# Changing a nanobody against a VRR-NUC domain protein

The target is a VRR-NUC domain-containing protein from Pseudomonadota: MMTVEKDIEKYLIKRAKEIGALVRKCQWVGHNHCPDRILMLPHMTLWVEVKAPKQKPRAGQQREHERMRQHGQWVTVVASRADVDCLIAKLNDSES

The starting nanobody, numbered sequentially along its chain, is: QVQLVESGGGSVQAGGSLRLSCAASGTLEDILGVGWFRQAPGKEREGVAALDLLQYITYYADSVKGRFTVSLDNAKNTVYLQMNSLKPEDTALYYCAATKRLRWSWDNPSDYRYWGQGTQVTVSA

The predicted pose of the binder on its target:
């Protein structure tokens, strides 16, 4: 049985691959709060945290995400298939 | 293609509040950022606040931090600028703008493709 978070994550992987992203599962070694997935496109890299609907990153995750952004990384959160669709539209239709 | 319409401007005494709305007539689904700019007569257009729609983070000019708040209502495709503790110096024509650029500076008007026509805010002493 797949959890709601796992269903959303599987959908993210599918949709990201459809726009040509290289998708990898991520973990820090020796540190907490790594985002769930990295999406690599020719012109950007985006880190994505997956949450169940209406859930937000916990305080530790929020601090880590902000630290990553301060080091030039793009970090976002998806909590539904609709969030994934919006994210993919932004990545697929963005302008240089 | 998105069209933007600002509303909520008006006249208020110093210390008052106003909420500006920026309604999108299309979808914000593929928009990466929405910004608020202002221009007073004889001055350059300047960035006030912005919302990054990829990462959901916000930016503010130093002159408005703690007084202004930008927010999004996804259901209404509308971005708001809540302006509190207004000062005469905040008097200006306020514009909302949107960008599809992946790399954009929140306060650089040249990075925004879509612009509203503006709404006047006048703050009396």
């Amino acid at each position: 049985m797949m959890t709601v978070e796992k269903d959303i994550e599987k959908y993210l992987i599918k949709r990201a691959k459809e726009i040509g992203a290289l998708v990898r599962k991520c973990q820090w070694v020796g540190h907490n709060h790594c985002p769930d997935r990295i999406l690599m496109l020719p012109h950007m890299t985006l880190w994505v945290e997956v949450k169940a609907p209406k859930q937000k990153p916990r305080a530790g995750q929020q601090r880590e995400h902000e630290r990553m952004r301060q080091h030039g990384q793009w970090v976002t959160v998806v909590a539904s298939r609709a969030d994934v669709d919006c994210l993919i539209a932004k990545l697929n239709d963005s302008e240089s | 293609q998105v069209q933007l319409v600002e509303s909520g401007g008006g006249s208020v005494q110093a210390g008052g509040s106003l909420r500006l709305s920026c309604a999108a007539s299309g979808t914000l689904e593929d928009i990466l950022g929405v910004g608020w700019f202002r221009q007073a007569p004889g001055k350059e257009r300047e960035g006030v606040a912005a919302l990054d729609l990829l990462q959901y983070i916000t930016y503010y000019a130093d002159s408005v931090k703690g007084r202004f708040t930008v927010s999004l209502d996804n259901a209404k495709n509308t971005v708001y600028l809540q302006m509190n503790s207004l000062k005469p110096e905040d008097t200006a024509l306020y514009y909302c703008a949107a960008t599809k650029r992946l790399r954009w500076s929140w306060d650089n008007p040249s990075d925004y493709r879509y612009w509203g026509q503006g709404t006047q805010v006048t703050v009396s002493a």

All structures and binding effects here are computed, not measured.

## Step 1: Positions 30 and 55

Changing the binder's aspartate 30 to tyrosine and glutamine 55 to proline gives a design that ranks far worse than the start. No reliable binding arrangement emerges. Gln55, in CDR2, had rested against the target's Arg69 and Trp74, hydrogen bonding to Arg69 and the Val75 backbone. Proline cannot make those bonds, which may outweigh removing CDR1's Asp30 from beside the target's similarly charged Asp93.

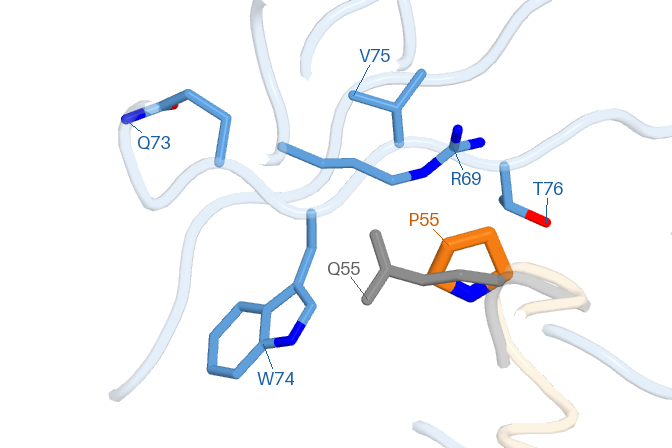
Glutamine 55 to proline, overlaid on the earlier pose near target Arg69, Trp74 and Val75, with the old side chain gray, the new one orange and target residues blue. Throughout, dashed lines are the polar contacts of just the one model drawn; only those that persist from model to model count as bonds in the text.

## Step 2: Positions 53 and 102

With leucine 53 to glutamine and leucine 102 to arginine, the design ranks better, and both changes carry forward.

In CDR3, Arg102 keeps leucine's contacts with the target's Met44, Ser94 and Glu95. It also reaches Leu41 and hydrogen bonds to Ser94 and the backbones of Pro42 and Leu91. A long stem with a polar tip seems to suit this mix of greasy side chains and backbone oxygens.

In CDR2, position 53 goes from grazing the target's Lys90 to bonding with it through the binder's backbone. Neighboring Leu54 gains the target's Met44, Leu46 and Leu87, while the binder's Glu29 and Arg103 lose contacts. Neither change can take sole credit.

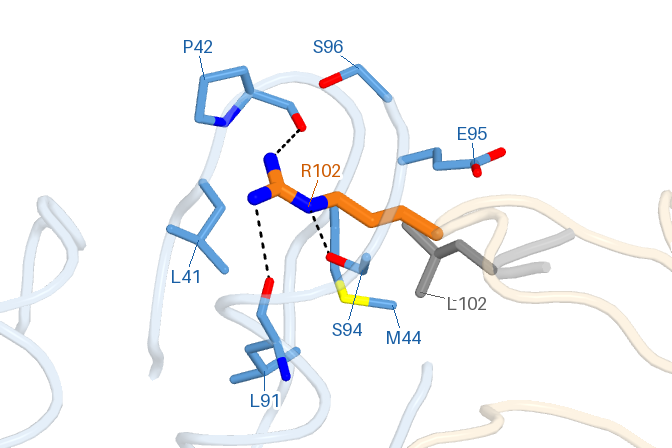
Leucine 102 to arginine, with target Leu41, Pro42, Met44, Leu91, Ser94 and Glu95.

## Step 3: Positions 55 and 100

Glutamine 55 to alanine, paired with lysine 100 to histidine, ranks far worse and leaves the complex uncertain. Alanine lacks the amide that bonded to the target's Arg69 and Val75. Histidine might also disturb CDR3, where Lys100 lay against the target's Glu95, bonded backbone to backbone.

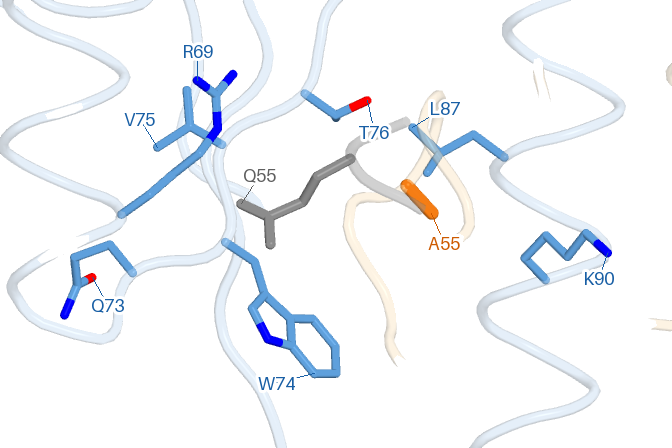
Glutamine 55 to alanine, with target Arg69, Trp74 and Val75.

## Step 4: Position 102

Changing arginine 102 to histidine ranks far worse. Histidine still touches the target's Met44 and bonds to Ser94 and Glu95, but loses Leu41 and the bonds to the Pro42 and Leu91 backbones. A new bond from the binder's Tyr114 to Glu95 does not compensate, suggesting that arginine's reach matters.

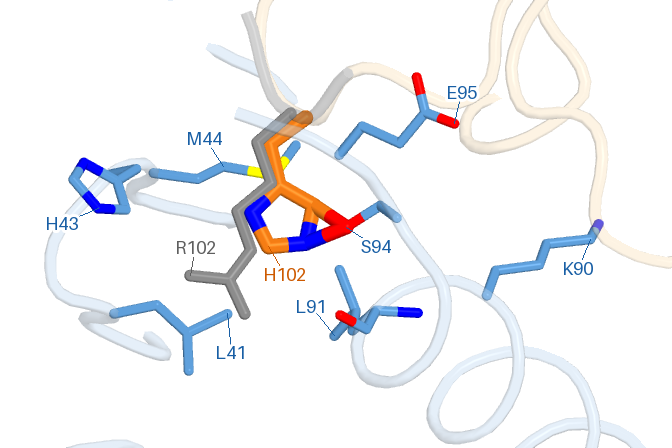
Arginine 102 to histidine, with target Leu41, Met44, Leu91, Ser94 and Glu95.

## Step 5: Positions 54 and 104

The combination of leucine 54 to phenylalanine and tryptophan 104 to arginine ranks far worse, with no dependable placement on the target. Leu54 had nestled among the target's Met44, Leu46, Trp74 and Leu87, where a rigid ring may not fit. Arg104 also removes a CDR3 aromatic that lay against Trp74. Either could be responsible.

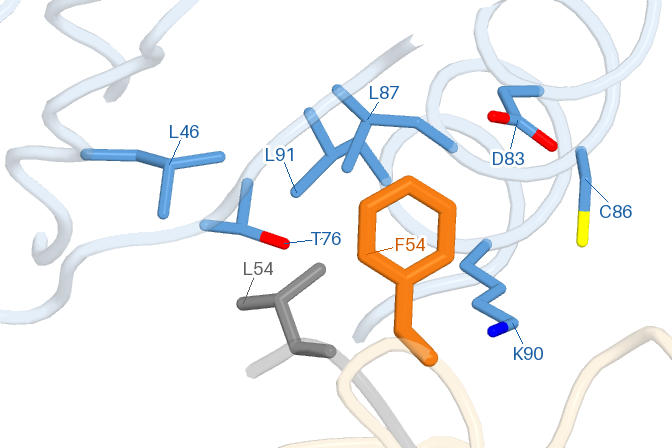
Leucine 54 to phenylalanine, overlaid on the earlier pose near target Leu46, Thr76 and Leu87.

## Step 6: Positions 52 and 102

Next come aspartate 52 to serine and arginine 102 to methionine, which together rank far worse. The binding arrangement is unresolved. Asp52, in CDR2, only brushed the target's Trp74. Methionine is long but cannot replace Arg102's side-chain hydrogen bonds, a plausible cause in light of step 4.

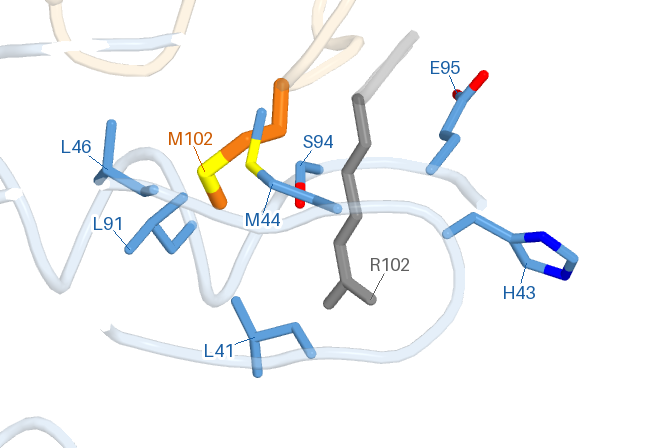
Arginine 102 to methionine, overlaid on the earlier pose near target Leu41, Met44, Leu91 and Ser94.

## Step 7: Position 31

Isoleucine 31 to phenylalanine ranks better and joins the best design so far. Ile31 only skimmed the target's Lys90, and Phe31 makes no lasting target contact. However, the binder's Asp30 no longer sits close to the target's Asp93. The ring may reshape CDR1 and ease that repulsion.

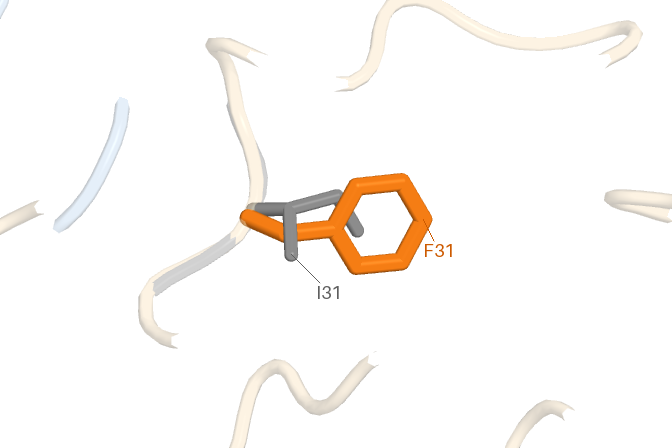
Isoleucine 31 to phenylalanine, with no target residue close enough to draw.

## Step 8: Position 30

The design ranks worse when aspartate 30 changes to proline. Both residues graze the target's Lys90, and proline also brushes Asp93. Elsewhere, the binder's Arg102 loses contact with the target's Leu41. Proline's constrained backbone may shift the fit slightly.

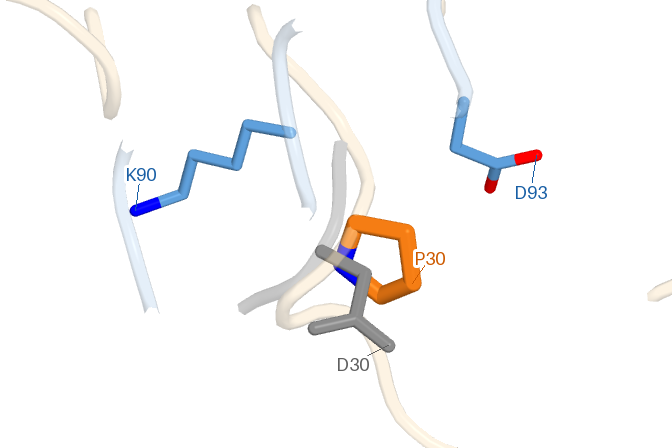
Aspartate 30 to proline, with target Lys90 and Asp93.

## Step 9: Positions 29 and 103

Glutamate 29 to leucine plus arginine 103 to tryptophan ranks far worse. In CDR1, Leu29 keeps a faint contact with the target's Lys90 but loses one with Cys86. In CDR3, Arg103 had leaned on the target's His43, whereas tryptophan bonds to the His43 backbone and meets Met44 and Trp74. These added contacts do not explain the decline.

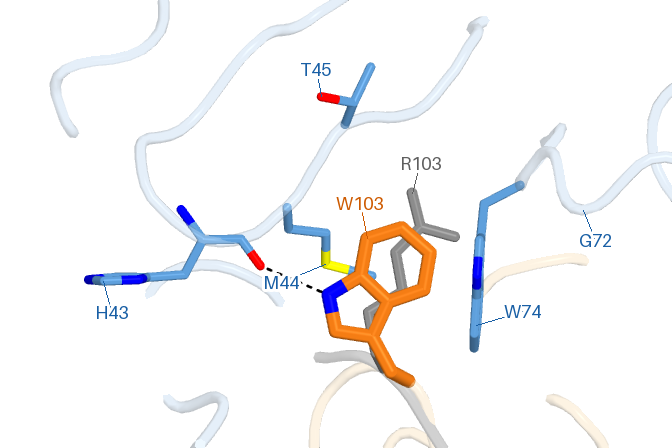
Arginine 103 to tryptophan, with target His43, Met44 and Trp74.

## Step 10: Position 29

Changing glutamate 29 to alanine ranks about the same and is not kept. Like leucine, alanine loses the glancing contact with the target's Cys86 and still skims Lys90. Glutamate seems dispensable, which casts suspicion on Trp103 in step 9 without clearing Leu29.

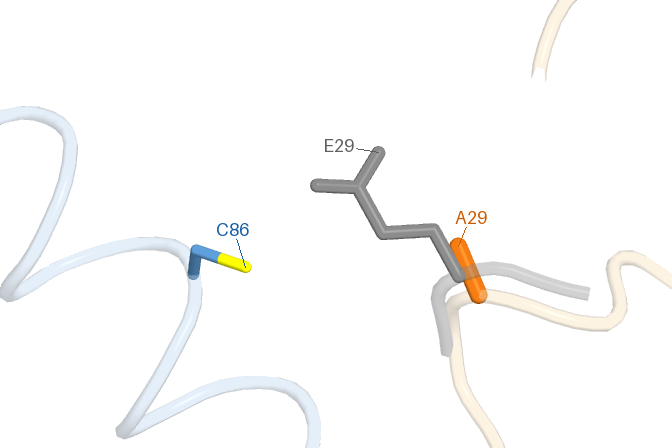
Glutamate 29 to alanine, with target Cys86.

## Step 11: Position 57

Isoleucine 57 to phenylalanine, in CDR2, ranks far worse. Both side chains lie against the target's helical Arg69, so the contacts offer no clear reason. The larger ring may simply fit less well.

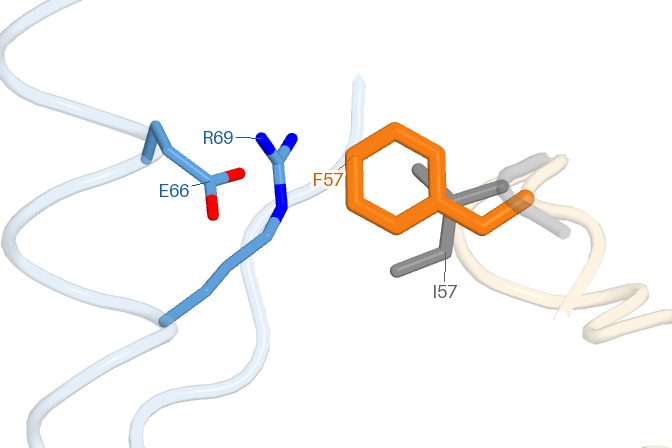
Isoleucine 57 to phenylalanine, with target Glu66 and Arg69.

## Step 12: Positions 30 and 32

Together, aspartate 30 to glycine and leucine 32 to alanine rank far worse. Position 30 still grazes the target's Lys90, but Ala32 loses leucine's hold on Lys90 and Ser94. The binder's Leu54 also trades the target's Met44, Leu46 and Leu87 for Lys90. A smaller, looser CDR1 may let the interface slip.

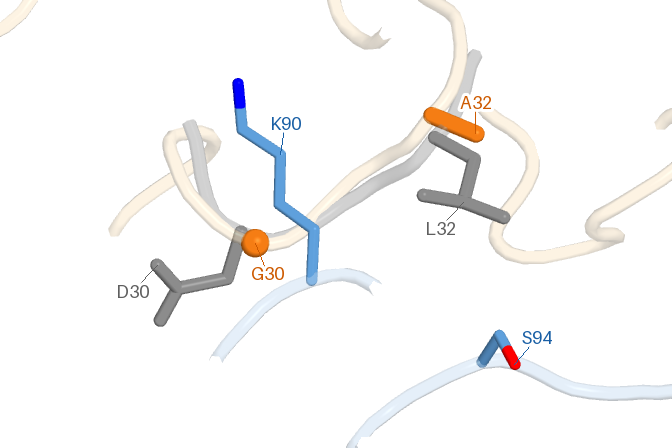
Leucine 32 to alanine and aspartate 30 to glycine, with target Lys90 and Ser94.

## Step 13: Position 32

With leucine 32 changed to phenylalanine, the design ranks worse. The ring keeps the target's Lys90 and Ser94 and adds Met44 and Leu91. The binder's Leu54 and Arg102 already use that patch, so the extra bulk may crowd it.

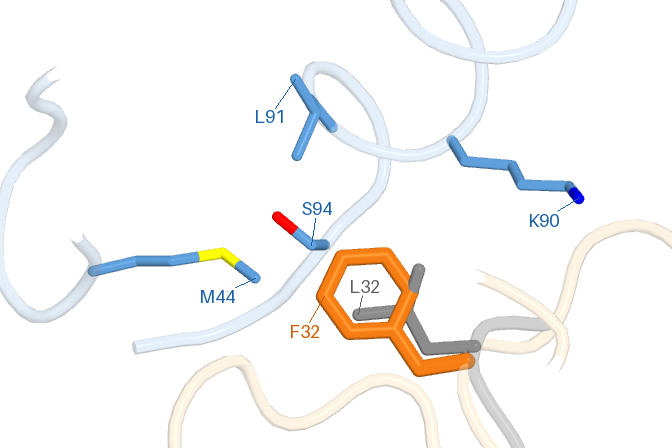
Leucine 32 to phenylalanine, with target Met44, Lys90, Leu91 and Ser94.

## Step 14: Positions 54 and 103

Leucine 54 to phenylalanine, now with arginine 103 to lysine, ranks far worse and yields no trustworthy complex. Lysine keeps the positive charge that sat beside the target's His43. Phenylalanine replaces a leucine enclosed by the target's Met44, Leu46, Trp74, Leu87 and Leu91. Being shared with step 5, it is the likelier cause, though it is never tested alone.

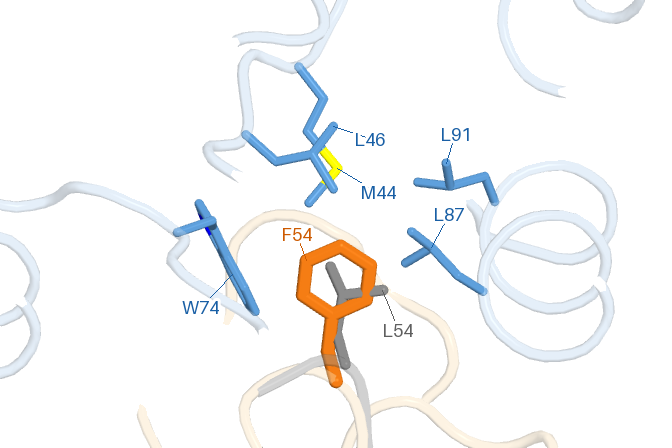
Leucine 54 to phenylalanine, with target Met44, Leu46, Trp74, Leu87 and Leu91.

## Step 15: Position 103

Arginine 103 to asparagine ranks better and is kept. Asn103 gives up contact with the target's His43 and hydrogen bonds to Trp74. The binder's Leu54 also shifts from the target's Leu46 and Leu87 toward Lys90, while retaining Met44. A short, neutral amide may suit this spot better than a bulky or charged side chain.

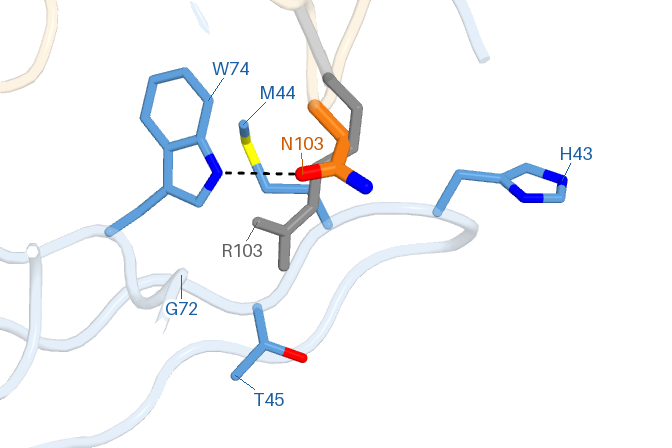
Arginine 103 to asparagine, with target His43, Met44 and Trp74.

## Step 16: Position 55

Changing glutamine 55 to histidine ranks far worse, and the nanobody has no convincing position on the target. Histidine can form hydrogen bonds, but its ring probably cannot bridge the target's Arg69 and Val75 backbone as the flexible glutamine does. This lone change supports suspecting position 55 in steps 1 and 3.

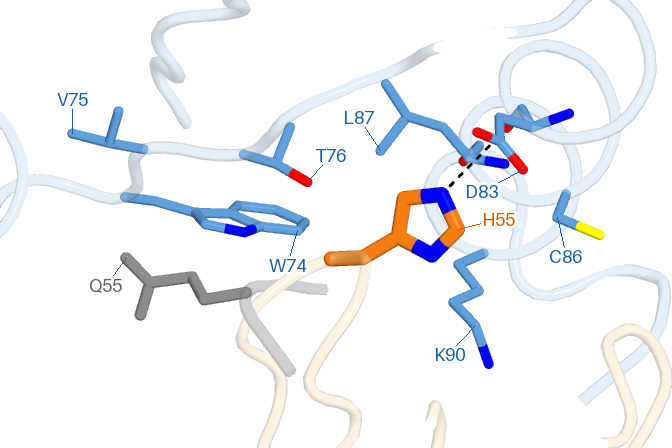
Glutamine 55 to histidine, with target Trp74, Val75 and Thr76.

## What this target wants

The best design overall comes from step 15. It carries Phe31, Gln53, Arg102 and Asn103, ranks far better than the start and has a confidently predicted interface.

Its sequence is: QVQLVESGGGSVQAGGSLRLSCAASGTLEDFLGVGWFRQAPGKEREGVAALDQLQYITYYADSVKGRFTVSLDNAKNTVYLQMNSLKPEDTALYYCAATKRRNWSWDNPSDYRYWGQGTQVTVSA

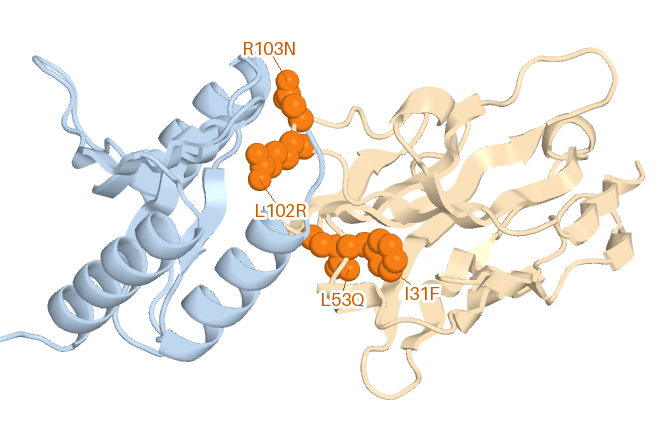
The final complex, with the target pale blue, the binder pale orange and side chains that differ from the start as orange spheres.

In CDR2, the predictions favor glutamine at 55 to link the target's Arg69 and Val75, with isoleucine at 57 beside Arg69. They favor leucine at 54, set among the target's Met44, Trp74, Lys90 and Leu91 with its backbone bonded to Thr76.

In CDR3, they favor arginine at 102, whose length and hydrogen bond donors connect the target's Pro42, Leu91 and Ser94. The small amide of Asn103 and the ring of Trp104 both meet the target's Trp74. The binder's Lys100 and Arg113 form salt bridges with the target's Asp93 and Glu95 respectively, though neither is tested alone.

In CDR1, they favor a medium-sized leucine at 32 against the target's Lys90 and Ser94, and phenylalanine at 31, apparently for an indirect effect. Position 29 tolerates alanine, even though Glu29 pairs with the target's Lys90 in the final model.

The predictions argue against replacing Gln55 or Arg102, putting proline at 30, or placing phenylalanine at 32, 57 and probably 54. Added bulk can touch more of this target and still rank worse.